Tuning a minibinder against the transcriptional regulator MraZ

A binder for this site on MraZ, from Caldicellulosiruptor saccharolyticus, faced a mixed chemical problem. The surface offered leucines, phenylalanines and other greasy side chains, interspersed with lysines and acidic residues. Covering such a surface means excluding water from the nonpolar parts while leaving the charges either solvated or paired.

Target sequence: MLIGEYKHVVDNKGRVTLPSKFREELGEKFILTKGLDNCLFGYSLKEWAVLEEKLKKLPLTSKDARAFLRFFFAGACECEVDKQGRILIPQNLREYANLQKEVFIIGVMTRIEIWSEENWQREMADESLSVEKIAQKMEELGI

Starting binder, a helical protein of 94 residues: SDEEVREAIRDFARALARGELTAEILERLIRALRRFAEEYPFGYALARYHVPKDEKDPEVARVYGNLREIFRSERRFERFIALLERALARLRAR

Structure prediction before any mutation:
């Protein structure tokens, strides 16, 4: 199981050291793709195969399901972990997730996530207050 | 289905904006979101695609904006479901 939060630096060539615990779980090769909130998702090949089987069950009659699948699979690439425990993050993925220098690499059970420092701090702060705004409107209705 | 989720979101947002929220509207939304989340990897994110666009009523549009932000995060999605369940329980206790 992938767990933990690690802060690392992406170099000017797009390489970043992968935490050793994540290297053990992901293996020498794994899949990196676009996450859902301007971050990256990483899956071991084993977990990627499981995810593919589940995603094949999406209703392809749904335009939104097809759009998600294109987004998710067209952005995916296979990453290799080098002998120093680093991976090369392709430029298109670095641009999508705004990865420049400082990044957070986190374990989320079956995947890792790679976030820019700015996007991770914004996600953790929940600056939108979106749930609270709806809760407050419900409270005004006595609910 | 995609239409059921979209209709549930629309009905919820309109009812919330108008102060006309009912147990039935909450039940439909909770059921649709949970089914979507259970059946699909990243179901919380797929719900985001069902939030209507081009809404003319500014209060409804504001609710849609909040829902889009909620559906960007699994943590926010879970908190939202819990909020809806508590609201449903309160309406049923009346």
């Amino acid at each position: 199981m992938l767990i933990g939060e690690y802060k690392h630096v992406v170099d000017n060539k797009g390489r970043v050291t992968l935490p050793s615990k994540f290297r053990e779980e992901l293996g020498e090769k794994f899949i990196l793709t676009k996450g859902l909130d301007n971050c990256l998702f990483g899956y071991s090949l084993k977990e990627w195969a499981v995810l593919e089987e589940k995603l094949k069950k999406l209703p392809l009659t749904s335009k939104d399901a097809r759009a998600f699948l294109r987004f998710f699979f067209a952005g995916a690439c296979e990453c290799e972990v080098d002998k120093q425990g680093r991976i090369l993050i392709p430029q298109n993925l670095r641009e999508y997730a705004n990865l420049q220098k400082e990044v957070f690499i986190i374990g989320v059970m079956t995947r890792i996530e790679i976030w820019s420092e700015e996007n991770w701090q914004r996600e953790m702060a929940d600056e939108s207050l979106s749930v609270e705004k709806i809760a407050q409107k419900m409270e005004e209705l006595g609910i | 289905s995609d239409e059921e989720v979209r209709e549930a979101i629309r009905d919820f947002a309109r009812a919330l904006a108008r102060g006309e929220l009912t147990a039935e509207i909450l039940e439909r939304l909770i059921r649709a979101l949970r089914r979507f989340a259970e059946e699909y990897p990243f179901g919380y994110a797929l719900a985001r695609y069902h939030v209507p666009k081009d809404e003319k009523d500014p209060e409804v549009a504001r609710v849609y904006g909040n829902l889009r932000e909620i559906f960007r995060s699994e943590r926010r999605f879970e908190r939202f479901i819990a909020l809806l369940e508590r609201a449903l329980a309160r309406l049923r206790a009346r």

All structures and binding outcomes described here were predicted by computer, and none was measured. Each mutant was built on the current lead, initially the starting binder, and compared with it. Every swap was in the binder.

1. Leu67→Val with Arg72→Tyr, both in helix 4, was predicted to be neutral. Leu67 had rested against the target's Ile134, which the shorter valine only grazed. At position 72, arginine and tyrosine alike made only marginal contact with the target's Asp37. Elsewhere, the binder's Arg76 gained contact with Ser128, and its Ser73 lost a hydrogen bond to Glu123. These small changes may have mattered little or cancelled out. The current lead was kept.

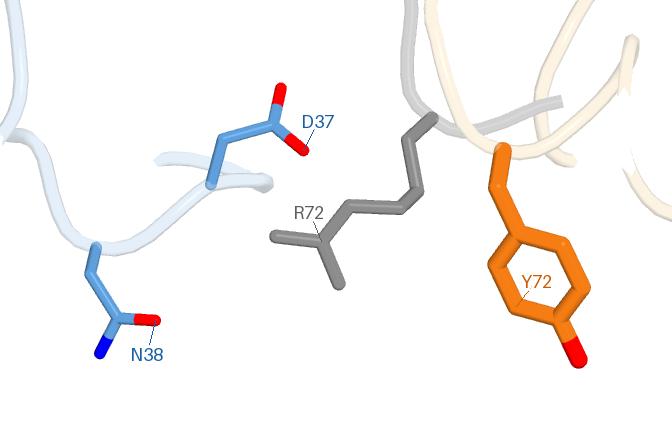
Arg72→Tyr near the target's Asp37 and Asn38, with the old side chain gray, the new one orange and target residues blue, as in all close-ups. Here and below, any dashes link polar atoms that lie close in one sampled model; the text follows the consensus of the predictions, so the two can differ.

2. Ala45→Ser in helix 3 and Phe80→Trp in helix 5 were together predicted to be deleterious. Ala45 had touched the target's Leu36, and Phe80 its Ile134. The mutant could not be placed reliably on the target, so its new contacts were unknown. A hydroxyl beside a leucine or an oversized ring beside an isoleucine could each have been responsible, and neither swap was retained.

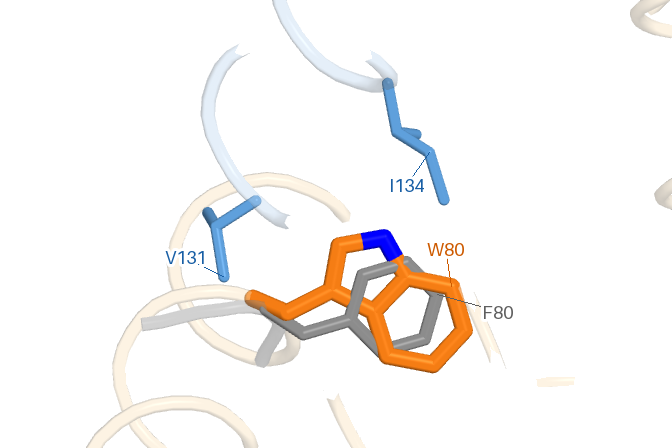
Phe80→Trp, shown with the target's Val131 and Ile134.

3. For Glu59→Arg with Glu69→Lys, both in helix 4, the predicted effect was deleterious. Glu59 had formed a salt bridge with the target's Lys137, while Glu69 had only skimmed Ser128 and Ser130. No trustworthy bound structure emerged. Reversing the charge at position 59 would set one cation against another, a plausible cause, although the second reversal could also have contributed.

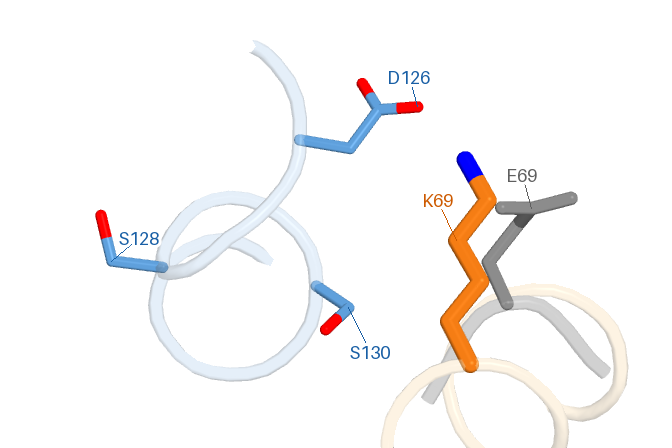
Glu69→Lys beside the target's Asp126, Ser128 and Ser130.

4. Phe42→Leu combined with Arg79→Tyr was predicted to be deleterious. Phe42, in the loop before helix 3, had nestled among the target's Leu36, Phe41, Leu51, Phe68 and Phe72. Arg79, in helix 5, had paired with Asp126 and leaned on Val131. The mutant's binding mode was uncertain. Leucine would fill less of the hydrophobic pocket and tyrosine could not replace the ion pair, so either swap might have done the damage.

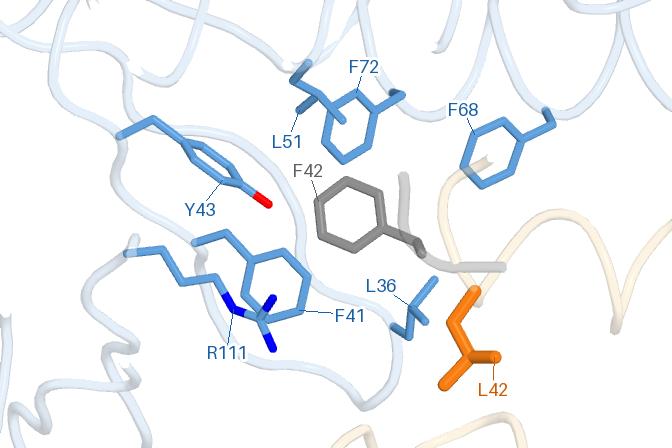
Phe42→Leu among the target's Leu36, Phe41, Leu51, Phe68 and Phe72.

5. The prediction for Tyr44→Arg with Arg79→Phe was strongly deleterious. Tyr44, in helix 3, had just brushed the target's Leu36, and Arg79 had supplied the salt bridge to Asp126. With no dependable model of the complex, the cause could only be inferred. The mutant brought a charge close to a nonpolar residue while removing one that had an acidic partner.

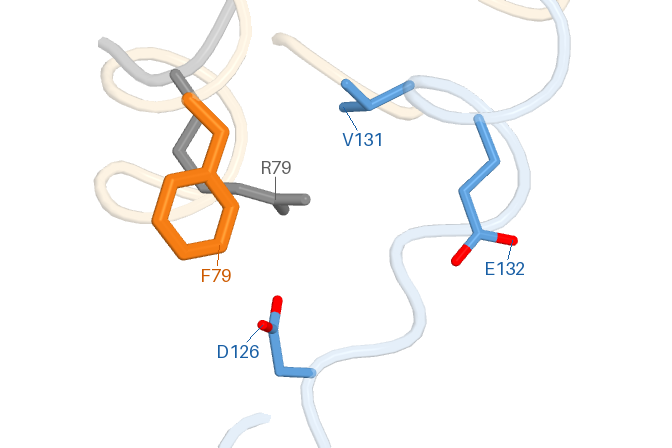
Arg79→Phe near the target's Asp126, Val131 and Glu132.

6. Leu16→Ala with Glu74→Asp was predicted to be strongly deleterious. Leu16, in helix 1, had lain across the target's Lys137 and Met138, whereas Glu74, in helix 5, had hardly reached Arg111. The mutant found no convincing position on the target. Trimming leucine to a methyl group would remove nonpolar contact, which made it the likelier culprit, but aspartate is also a poorer helix former than glutamate.

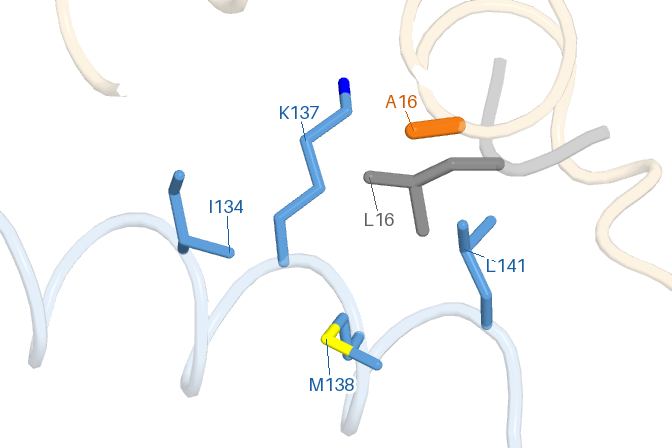
Leu16→Ala, shown with the target's Ile134, Lys137, Met138 and Leu141.

7. Pairing Pro41→Gln with Ala87→Trp had a strongly deleterious predicted effect. Pro41, a loop residue, had sat against the target's Leu51, Lys54 and Leu55. Ala87, in helix 5, had lightly touched Met138 and Ile143. The predicted complex was too uncertain to read. Tryptophan may have been too large for the space that alanine occupied, though a cost from glutamine could not be excluded. The starting binder remained the current lead.

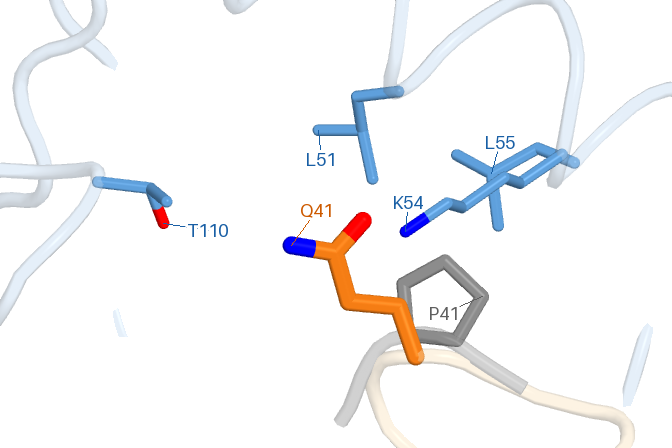
Pro41→Gln beside the target's Leu51, Lys54 and Leu55.

8. Ala45→Trp with His50→Leu, both in helix 3, was predicted to be beneficial. Where alanine had touched only the target's Leu36, tryptophan also reached Phe68 and made a hydrogen bond to the Leu36 backbone. An indole suits such a spot because it combines a broad nonpolar face with an NH donor. Leu50 gave up histidine's hydrogen bond to the target's Asp64 and held no consistent contact of its own. The contacts thus pointed toward tryptophan, but the swaps were not tested separately. Both entered the current lead.

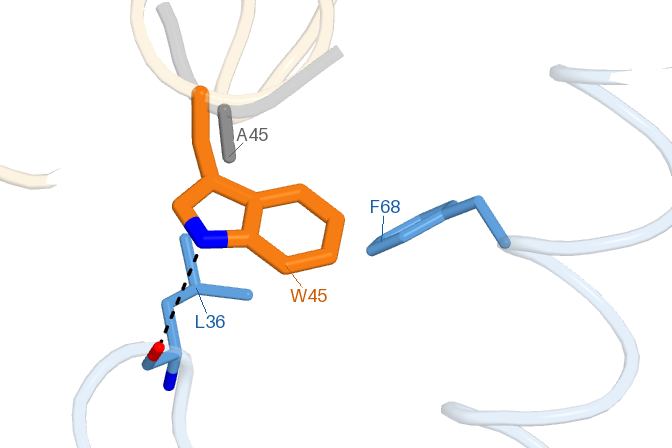
Ala45→Trp with the target's Leu36 and Phe68.

9. On its own, Trp45→Leu was predicted to be strongly deleterious. Leucine still touched the target's Leu36 but lost both the backbone hydrogen bond and the contact with Phe68. The binder's Leu46 picked up Leu58, while its Tyr40 lost Lys57. This single swap showed that the prediction depended on the residue at position 45, and suggested that hydrophobicity was insufficient without the indole's reach or its hydrogen bond. Trp45 stayed.

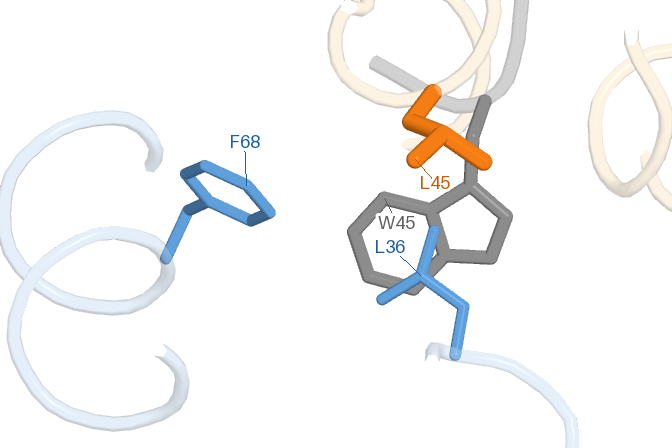
Trp45→Leu with the target's Leu36 and Phe68.

10. Leu21→Ile, in the loop after helix 1, came out as neutral in the prediction. Leucine had contacted the target's Met138 and Ile143, and isoleucine kept only Ile143. The binder's Leu16 also lost Met138, but its Leu84 met that residue and its Ala87 drew against Ile143. Neighbouring side chains appeared to compensate for one another across this nonpolar patch. The current lead retained Leu21.

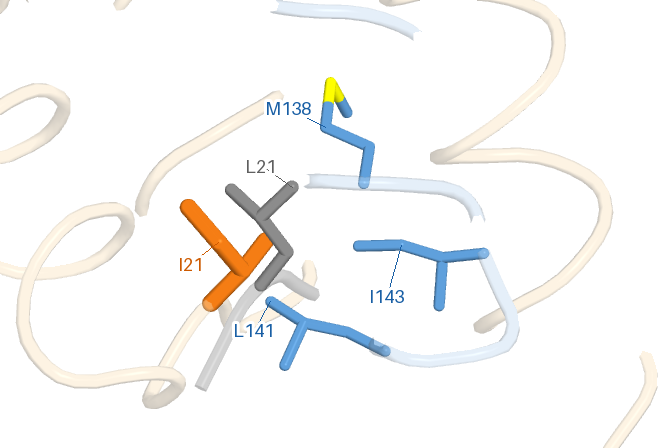
Leu21→Ile near the target's Met138, Leu141 and Ile143.

11. Asp2→Phe together with Pro41→Glu was predicted to be beneficial. In the current lead, Asp2 at the start of helix 1 had only skirted the target's Pro59 and Ser62. Phenylalanine spread across Leu58, Pro59, Ser62, Asp64 and Ala65, and its arrival also removed a negative charge from the vicinity of Asp64. Glu41 kept proline's contacts with Leu51, Lys54 and Leu55, presumably through its methylene groups. The binder's Arg6 gained a salt bridge to Asp64, its Trp45 reached Phe71, and its Tyr49 met Ala67. The new aromatic contact was an attractive explanation, but credit belonged to the pair, and both swaps were carried forward.

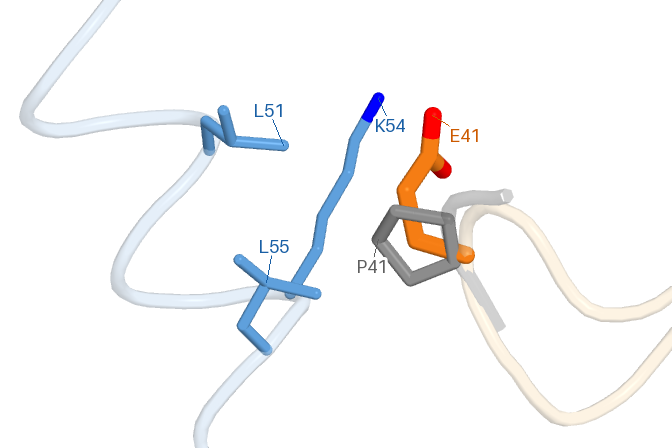
Pro41→Glu alongside the target's Leu51, Lys54 and Leu55.

12. The single swap Leu46→Ile, in helix 3, was predicted to be strongly beneficial. Leucine had contacted the target's Phe68, and isoleucine kept that contact while adding Leu58. The two side chains are isomers, so the gain probably came from shape: branching closer to the backbone may have fitted the space between these target residues more snugly. Touching Leu58 was no guarantee in itself, since Leu46 had done so in mutant 9. Ile46 joined the current lead.

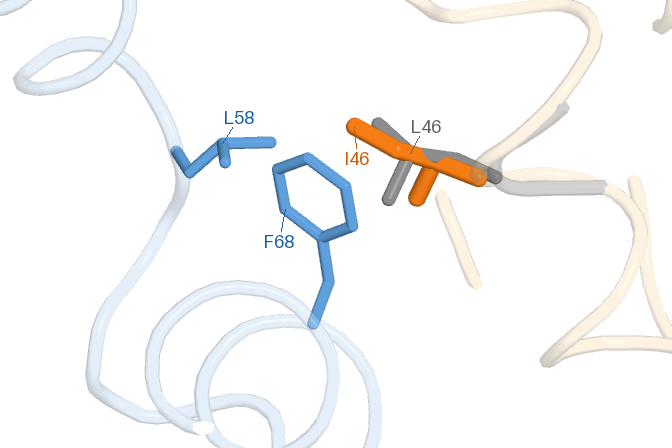
Leu46→Ile with the target's Leu58 and Phe68.

13. Phe42→Leu with the reversion Ile46→Leu was predicted to be strongly deleterious. Leu42 lost phenylalanine's contacts with the target's Leu36, Phe41, Leu51 and Phe72, and scarcely reached Phe68. Leu46 held Phe68 but let go of Leu58. Farther away, the binder's Arg75 and Arg76 lost their salt bridges to Asp126. An underfilled pocket probably hurt, but undoing the previous gain could by itself have accounted for a large drop.

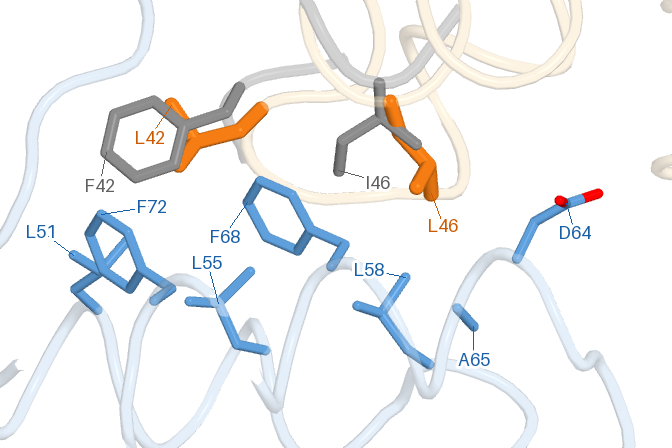
Phe42→Leu and Ile46→Leu, shown with the target's Leu51, Leu55, Leu58, Phe68 and Phe72.

14. A strongly deleterious effect was predicted for Phe42→Met with Arg90→Phe. Methionine touched the same target residues as phenylalanine had. In helix 5, Phe90 lay against the target's Ile143 but could not donate arginine's hydrogen bond to that residue's backbone. The contacts did not fully explain so large a decline. The lost hydrogen bond may have mattered, or a flexible thioether may have filled the pocket less well than a rigid ring.

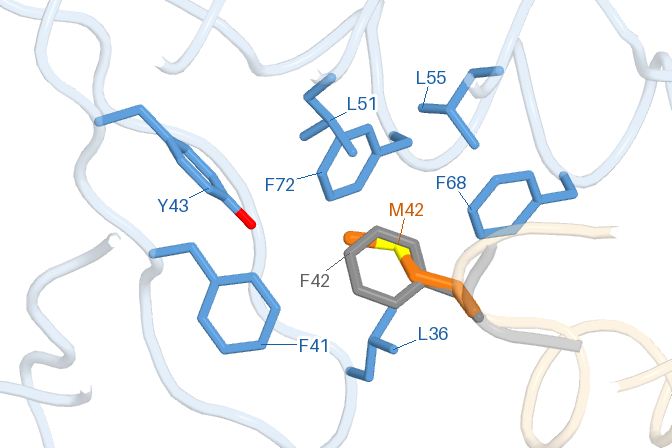
Phe42→Met among the target's Leu36, Phe41, Leu51, Phe68 and Phe72.

15. Gly19→Leu and Tyr40→Gln, both in loops, were jointly predicted to be strongly deleterious. Leu19 gained contact with the target's Lys137 and Leu141, where glycine had merely grazed Leu141. Gln40, however, gave up tyrosine's coverage of Lys57, Leu58 and Pro59, leaving only a faint touch on Leu58. The binder's Leu21 also lost Ile143. Removing the ring may have outweighed the added contacts, or the loop may have needed glycine's backbone freedom.

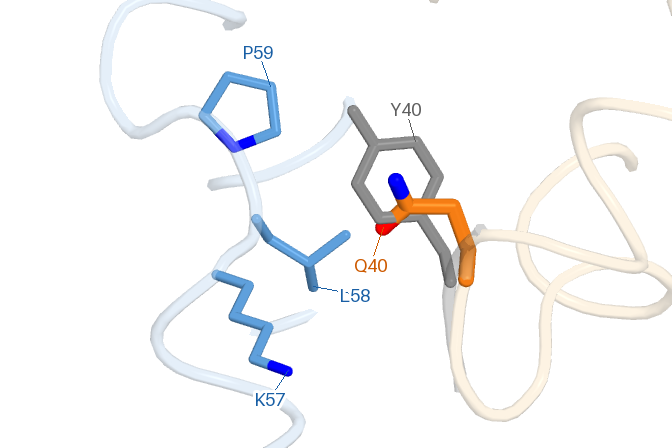
Tyr40→Gln beside the target's Lys57, Leu58 and Pro59.

16. Glu41→Asp with Arg79→Leu was predicted to be strongly deleterious. The shorter aspartate formed a salt bridge with the target's Lys54 but lost glutamate's packing against Lys54 and Leu55. Leu79 still touched Val131 but lost the salt bridge that arginine made to Glu132 in the current lead. The binder's Phe2, Tyr40 and Phe42 also lost contact with Ser62, Lys57 and Leu36, respectively. The new ion pair apparently could not offset these losses, and neither swap was kept.

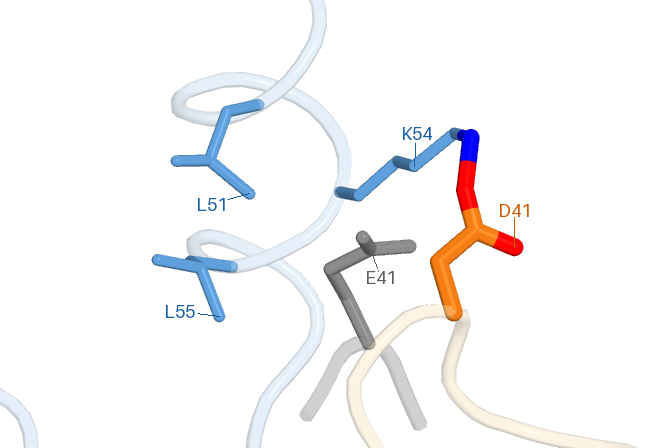
Glu41→Asp near the target's Leu51, Lys54 and Leu55.

The best design overall was mutant 12, which carried Asp2→Phe, Pro41→Glu, Ala45→Trp, Leu46→Ile and His50→Leu. It was predicted to bind far better than the starting binder, and its interface was modelled with confidence.

Final sequence: SFEEVREAIRDFARALARGELTAEILERLIRALRRFAEEYEFGYWIARYLVPKDEKDPEVARVYGNLREIFRSERRFERFIALLERALARLRAR

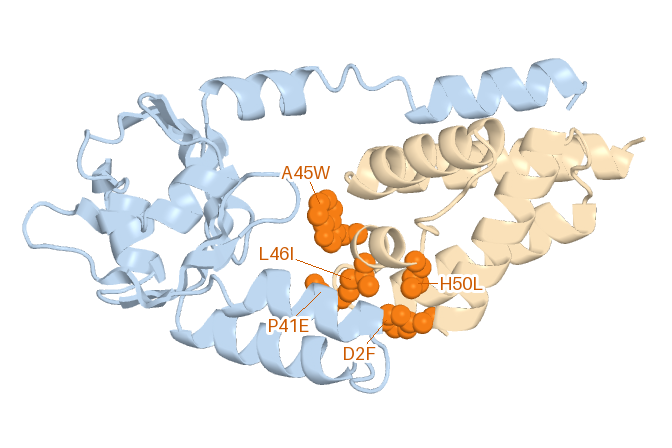
The final complex, with the target pale blue, the binder pale orange and the side chains that differ from the start as orange spheres.

For this target, the predictions favored close-fitting hydrophobic side chains around its Leu36, Leu58 and Phe68. The clearest evidence came from single swaps in the binder: tryptophan was preferred to leucine at position 45, and isoleucine to leucine at position 46. Paired swaps gave less direct support to Phe42 in the aromatic pocket, to the rings of Phe2 and Tyr40 over the target's Leu58 and Pro59, and to a side chain at position 41 that could lie along Lys54 and Leu55.

A second nonpolar patch, the target's Ile134, Met138 and Ile143, was covered by the binder's Leu16, Leu21 and Leu83, and tolerated conservative swaps at positions 21 and 67. Around these patches, the favored design matched charges: Arg6 with the target's Asp64, Glu59 with Lys137, Arg75 and Arg76 with Asp126, and Arg79 with Glu132, while Arg90 bonded to the Ile143 backbone. The predictions disfavored mutants that shrank well-seated hydrophobic residues, placed tryptophan at position 80 or 87, or reversed or removed a partnered charge, although most of those warnings came from swaps made in pairs.